The target is an Asp/Glu racemase from the SAR116 cluster.

Target sequence: MTRKPVIGIGQAAFHLAALRSGTFHILTTLAVSIPVIQENVEQQGFSDICIAVLASGVPVLDLEHDPEGSAAVISGHIADIEATAAAPTIILGCAGMTNIHERLQARHDAVLIDPIMAAARLMPALL

Starting binder: MKFETFEELLEYFKENKEKVKKEPEVMAEFLYEFQKFYGHDPFGELIIEVDGDTLIINGVRIPLN

A model of the two together, with the target as the first chain:
């Protein structure tokens, strides 16, 4: 019997956040994404520890075309979360945010989880 | 956009296949560049399977050998 590991980037992020912190917020790009992300959280069994799914309003194209401006807007939303929760763990809810993850993490005490990096780091453990 | 076409992306990472397989940061860069061609909000989800020297991402086979 041969089994190949299969992992979703959201799945990796949820598990990492659960292991590291126990609870998390998700901050994504557009509000239209929130229902799909909430469904993924529920179907994978993380509803009890997902505090909120929030949208920054920053479109995916702006992440690539204006990463500095996009990071500034997203940083403001992270700060709003930090105002309501001490040292929150926040999953960056769009694969397009990988490019600005390090820049955002440098500016915040919140633990910022990048789903692509989470998957890339967990995949070898599953092989 | 770092790569203009999907073929350009694949060629670059085939030349770096051992790093892609062994170094999480290089794998993450590959996935990030890949998603530009196949992913966007609201889904943002990449489903990754490793089959020897082949990555299968959202059903797309990407041989690295």
């Amino acid at each position: 019997m041969t089994r190949k590991p299969v992992i979703g980037i959201g799945q990796a992020a949820f598990h990492l956040a659960a292991l590291r912190s126990g609870t998390f917020h998700i901050l994504t790009t557009l509000a239209v994404s929130i229902p799909v992300i909430q469904e993924n959280v529920e179907q994978q069994g993380f509803s009890d520890i997902c505090i909120a799914v929030l949208a920054s309003g920053v479109p995916v194209l702006d992440l690539e075309h204006d990463p500095e401006g996009s990071a500034a807007v997203i940083s403001g939303h992270i700060a709003d979360i930090e105002a309501t929760a001490a040292a929150p763990t926040i999953i960056l809810g769009c694969a397009g945010m990988t490019n600005i993850h390090e820049r955002l993490q440098a500016r915040h005490d919140a633990v910022l989880i990048d789903p692509i990096m989470a998957a890339a780091r967990l995949m070898p453990a599953l092989l | 956009m770092k790569f203009e076409t999907f073929e350009e992306l694949l060629e670059y990472f085939k030349e770096n296949k051992e790093k892609v397989k062994k170094e999480p940061e290089v794998m993450a860069e590959f996935l990030y560049e890949f998603q530009k061609f196949y992913g966007h909000d609201p889904f943002g989800e990449l489903i990754i399977e490793v089959d020897g020297d082949t990555l299968i991402i959202n059903g797309v086979r990407i041989p690295l050998n």

All structures and outcomes here come from computation rather than laboratory measurement.

Q: How is recognition of the target affected by four binder mutations: L to A at position 31, F to D at 43, I to L at 48 and D to P at 51?

A: Predicted recognition suffers greatly, so the starting design remains the reference, our best so far. Originally, binder L31 touches target I116, F43 touches target V36, I48 pairs backbones with target I7, and D51 forms a salt bridge with target K4. The variant cannot be placed reliably, and no single mutation can be blamed.

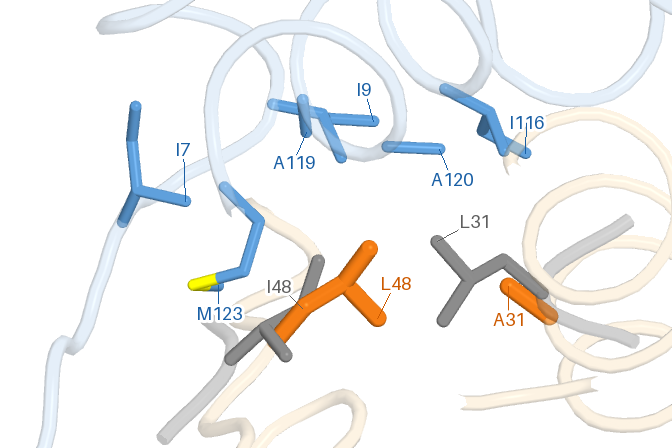
I to L at 48 and L to A at 31 near target I7, I116 and M123, with old side chains gray, new ones orange and target residues blue. These views use one predicted model apiece and draw its polar contacts as dashes; the text follows the consensus of the predictions, so the two can differ.

Q: Could Q to I at position 35 give the binder a tighter hold?

A: No, the predicted hold is looser. Binder Q35 rests against target A95, whereas isoleucine contacts target I116 instead. New contacts from binder H40 to target A95 and binder E45 to target Q11 apparently do not compensate.

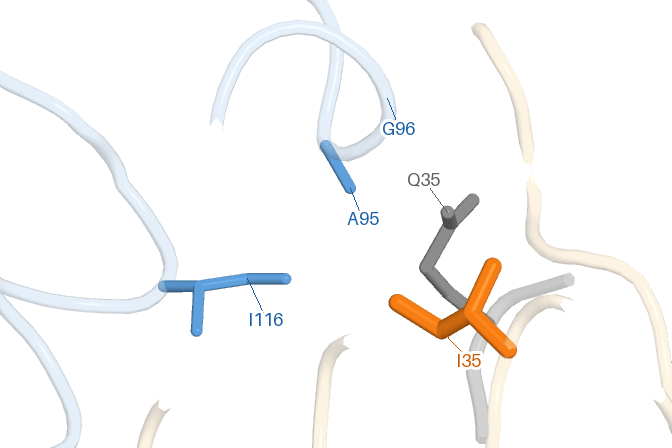
Q to I at 35, with target A95, G96 and I116.

Q: Does L to M at position 46 make a stronger binder than the reference, or a weaker one?

A: Neither; predicted binding is equivalent, and leucine stays. Both residues touch target I9 and hydrogen-bond to it backbone to backbone, although methionine loses contact with target I116. The preserved pairing may be what matters more.

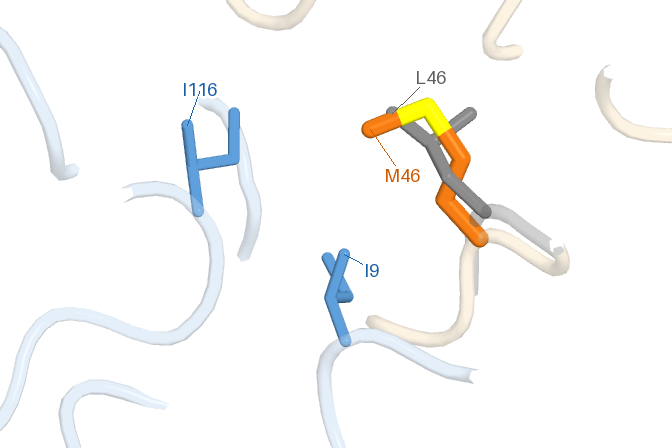
L to M at 46, beside target I9 and I116.

Q: Could you help me understand what E to Q at position 45 does to recognition?

A: Modelled recognition looks essentially the same, and the reference is unchanged. Binder E45 touches target G8 and hydrogen-bonds to the backbone of target I9 and G10, while glutamine finds no lasting partner. Binder F43 gains contacts with target G10, I91 and G93, perhaps offsetting the loss.

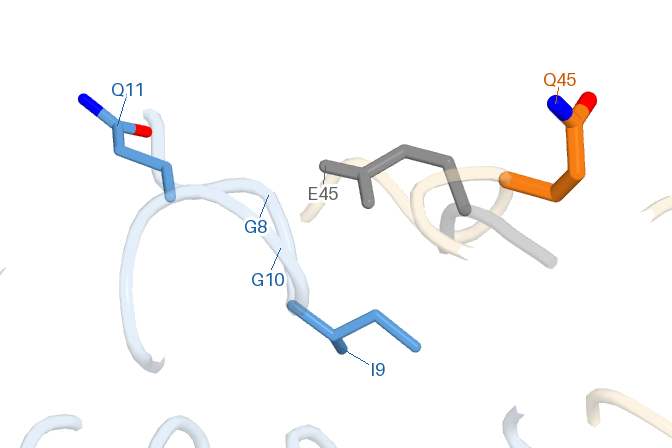
E to Q at 45, beside target G8, I9 and G10.

Q: Could I to V at position 47 tighten the hold?

A: No, the computed hold stays similar, so isoleucine remains. Either side chain only grazes target V6, I7 and G8, which probably explains why trimming it matters little.

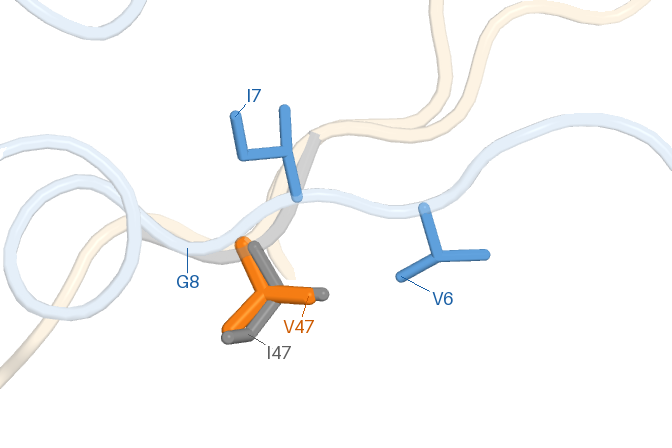
I to V at 47, alongside target V6, I7 and G8.

Q: Which better describes the variant with P to A at position 24: stronger or weaker?

A: Much weaker, by prediction. Binder P24, in the second helix, sits against target A120 and R121; with alanine, no dependable bound arrangement emerges. Proline's rigid ring may supply both packing and local shape that a methyl group cannot.

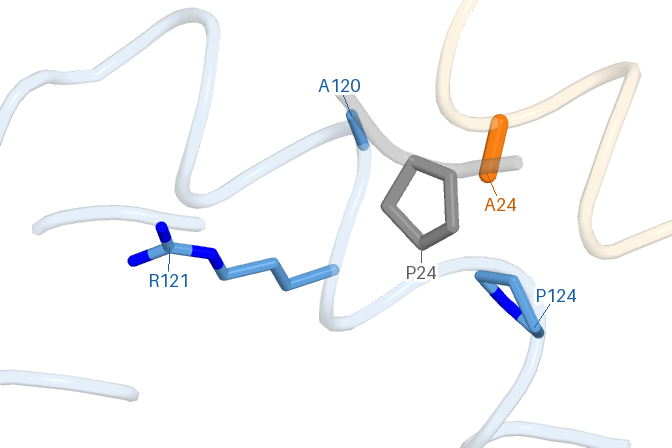
P to A at 24, near target A120, R121 and P124.

Q: I wonder how Q to Y at position 35 affects recognition?

A: Predicted recognition improves, and this variant becomes the reference. Tyrosine keeps the contact with target A95 and adds target G96, while binder G44 gains a backbone hydrogen bond with target A95. A flat ring plausibly suits the exposed backbone around these small residues. The gain comes even though binder P24 and E45 lose some contacts.

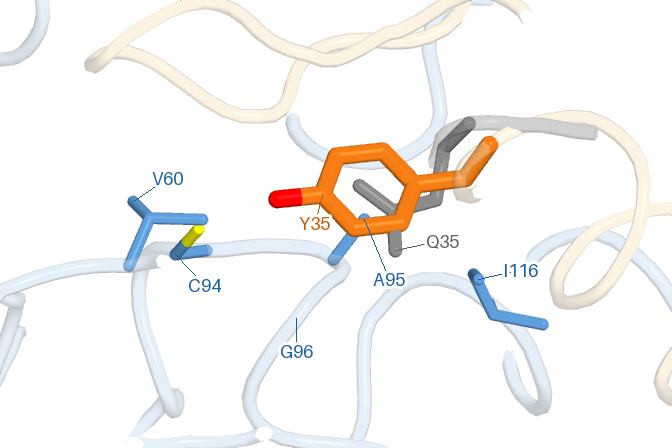
Q to Y at 35, with target C94, A95 and G96.

Q: Could H to E at position 40 give a firmer grip?

A: No, the expected grip is looser, and histidine stays. Neither residue touches the target consistently, but binder G44 loses its bond to target A95, and binder K21 leaves target L127. The added negative charge may act indirectly, by shifting the binder's loop.

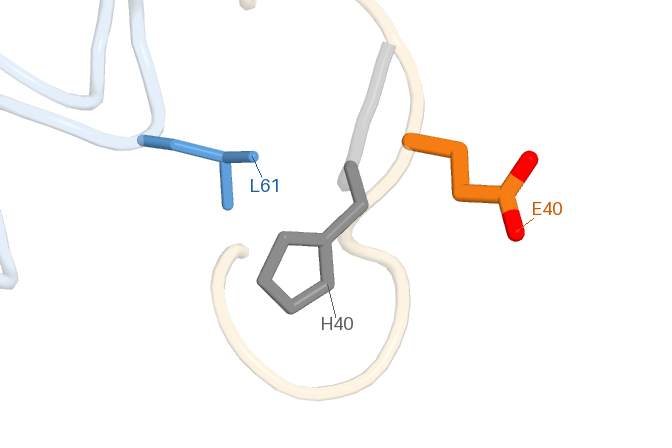
H to E at 40, with target L61.

Q: Is the binder stronger or weaker with K to R at position 21, M to F at 27, L to V at 31 and F to K at 43?

A: It is predicted to be far weaker, so none is kept. Binder position 21 loses target L127, position 27 keeps target A120 but loses M123, and position 31 still reaches target I116. Where binder F43 lay against target S33 and V36, lysine merely brushes V36. A charge may suit that largely nonpolar patch poorly, but this round does not isolate it.

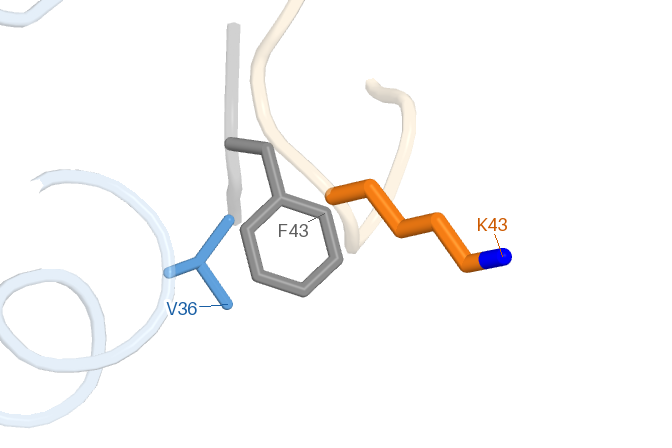
F to K at 43 near target V36, with the old binder laid onto the new pose.

Q: What does Y to K at position 38 do to recognition?

A: Computed recognition improves, and K38 joins Y35 in the reference. Neither tyrosine nor lysine at 38 makes a persistent target contact. Binder E45 regains a hydrogen bond to the backbone of target G10, but the contacts offer no clear explanation.

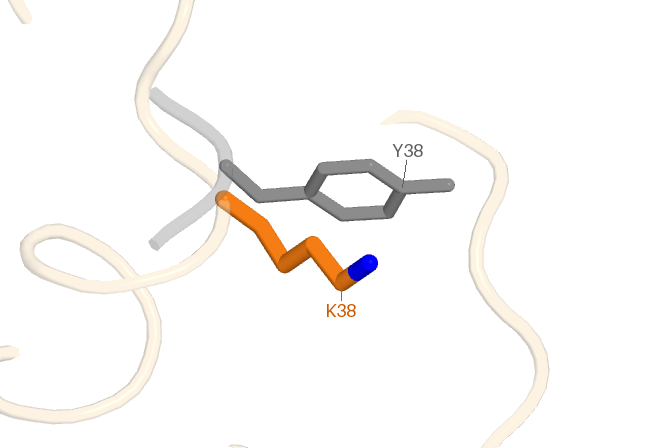
Y to K at 38, with no target residue close enough to draw.

Q: Could E to D at position 23, Y to Q at 35, F to M at 43 and V to I at 50 tighten the hold?

A: Yes, the predicted hold is tighter, and all four enter the reference. Binder M43 keeps phenylalanine's contacts with target S33 and V36, adds target I37, and takes over from binder G44 in bonding to the backbone of target A95. Binder I50 retains valine's contacts with target P5, L126 and L127 and also reaches target M123.

Binder position 23 still has no stable partner, and the restored Q35 gives up target G96, which binder Y32 now touches. Flexible methionine and larger isoleucine may fill their nonpolar sites better, though the credit belongs to the group.

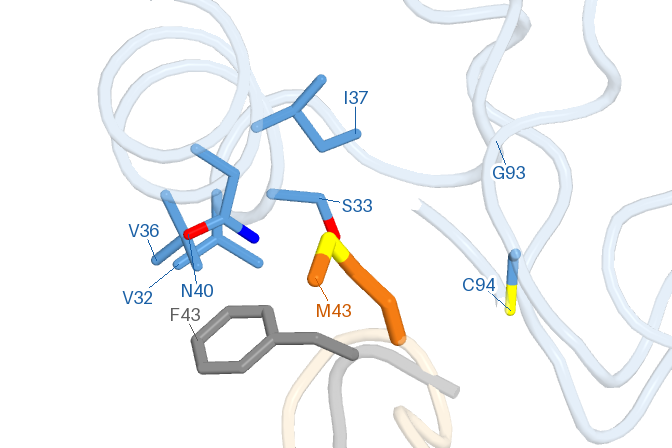
F to M at 43, among target S33, V36 and I37.

Q: Do P to M at position 24, M to Y at 27, I to Y at 47 and I to F at 48 make a stronger binder or a weaker one?

A: A far weaker one is predicted, with no trustworthy placement on the target. In the reference, binder P24 meets target R121, binder M27 and I48 share target M123, and binder I47 only skims the target's strand. Larger rings may crowd this region, though replacing P24 was already costly alone.

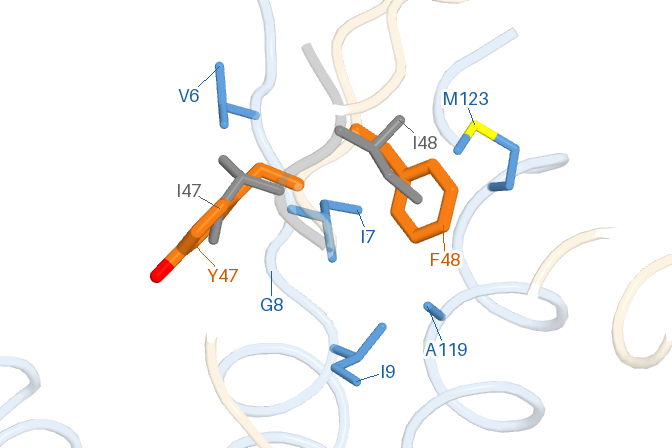
I to F at 48 and I to Y at 47, near target V6, I7, G8 and M123.

Q: Can you explain how E to D at position 45 affects recognition?

A: Predicted recognition is about the same, so glutamate stays. The shorter aspartate loses the hydrogen bond to the backbone of target I9 and only brushes target I9, G10 and N40. Together with the glutamine result, this suggests that the bond is dispensable.

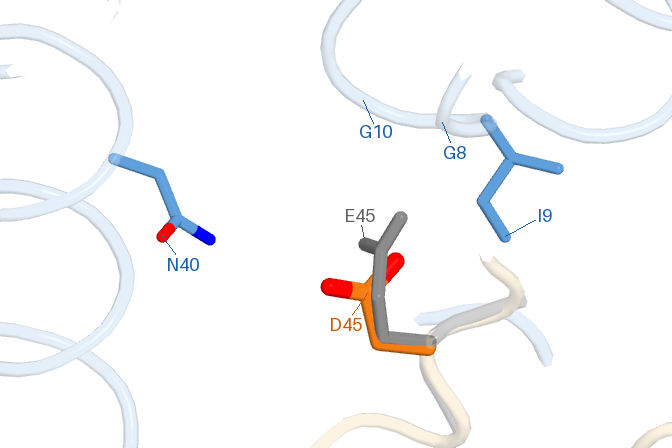
E to D at 45, near target I9, G10 and N40.

Q: Could I to W at position 50 give a tighter hold?

A: No, the modelled hold is much looser. Tryptophan still touches target M123 and L127, but loses isoleucine's packing with target P5 and L126 and its backbone bond to P5. Binder M43 also loses its bond to target A95. The site takes valine or isoleucine, but a bulky double ring probably displaces the binder's strand.

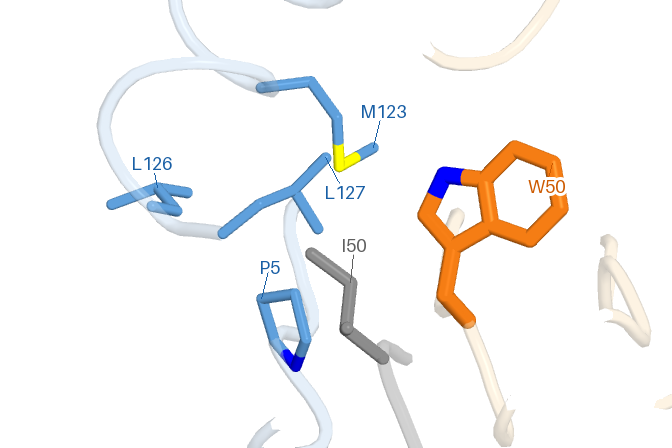
I to W at 50, among target P5, M123, L126 and L127.

Q: Which describes Y to T at position 32: stronger than the reference, or weaker?

A: Far weaker in the prediction, so tyrosine stays. Binder Y32 spans target G96, T98, N99 and I116, whereas threonine scarcely reaches the last three. Binder M43 also loses contacts with target S33, V36 and A95, suggesting that the large ring helps seat the nearby loop too.

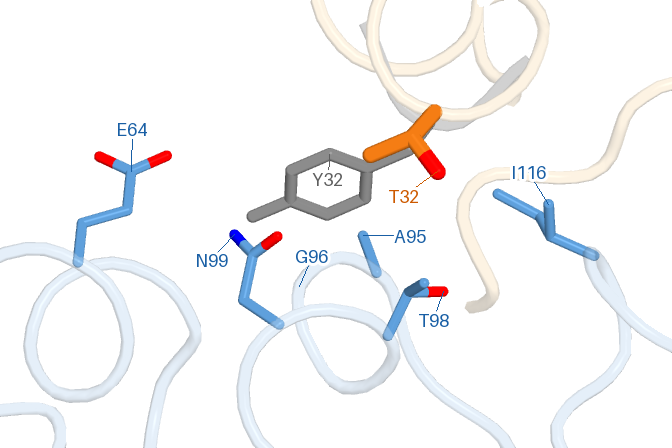
Y to T at 32, with target G96, T98, N99 and I116.

Q: How does recognition respond to P to R at position 24, E to W at 25, L to F at 46 and L to V at 64?

A: Predicted recognition suffers severely, and the reference stands. Beforehand, binder P24 contacts target R121, E25 grazes target M117, L46 pairs with target I9, and L64 touches target L127. The variant's complex is too uncertain to interpret. Losing proline is again a suspect, but the other mutations may contribute.

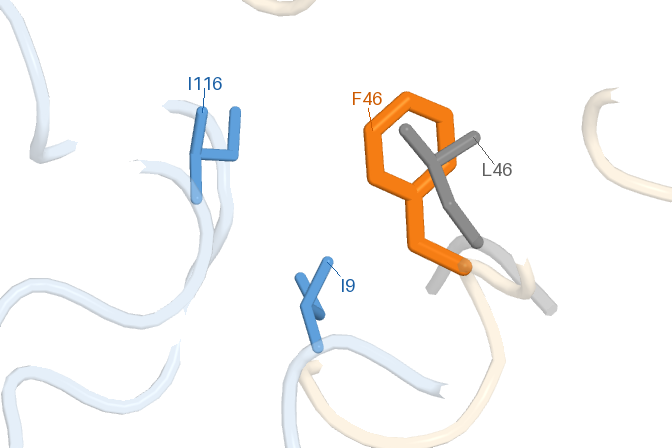
L to F at 46, beside target I9 and I116.

The best design overall comes from round 11 and is predicted to bind far better than the start, with a confidently modelled interface. It carries E to D at 23, Y to K at 38, F to M at 43 and V to I at 50, with position 35 back at glutamine.

Final binder: MKFETFEELLEYFKENKEKVKKDPEVMAEFLYEFQKFKGHDPMGELIIEIDGDTLIINGVRIPLN

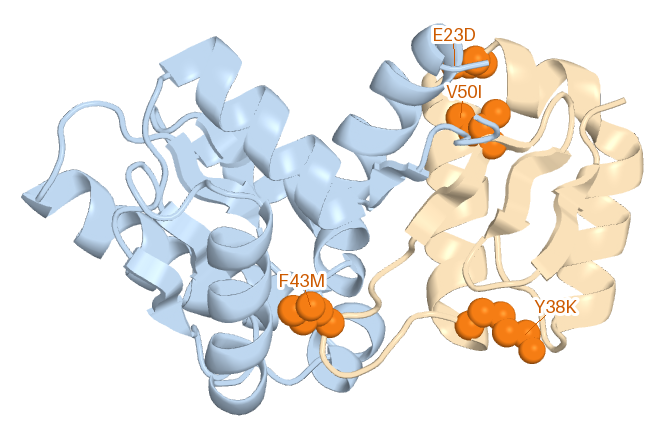
The final complex, with the target pale blue, the binder pale orange and side chains that differ from the start as orange spheres.

The predictions favor a binder that pairs its backbone along the target's strand: binder L46 with target I9, I48 with target I7, and I50 with target P5. Medium-sized nonpolar side chains suit these positions, and binder D51 adds a salt bridge to target K4. In the adjoining loop, nonpolar M43 covers target V36 and I37 while its backbone bonds to target A95.

On the binder's second helix, they favor proline at 24 and a large ring, tyrosine, at 32. Nonpolar binder M27, A28 and L31 cover the target helix from I116 to M123, and glutamine or tyrosine at 35 maintains contact with target A95. Lysine is preferred to tyrosine at 38, while positions 45, 46 and 47 tolerate conservative mutations.

The predictions argue against replacing P24, shrinking Y32, or placing isoleucine at 35, glutamate at 40 or tryptophan at 50. Charge at 43 and smaller residues at 31 also look unfavorable, although these appear only alongside other mutations.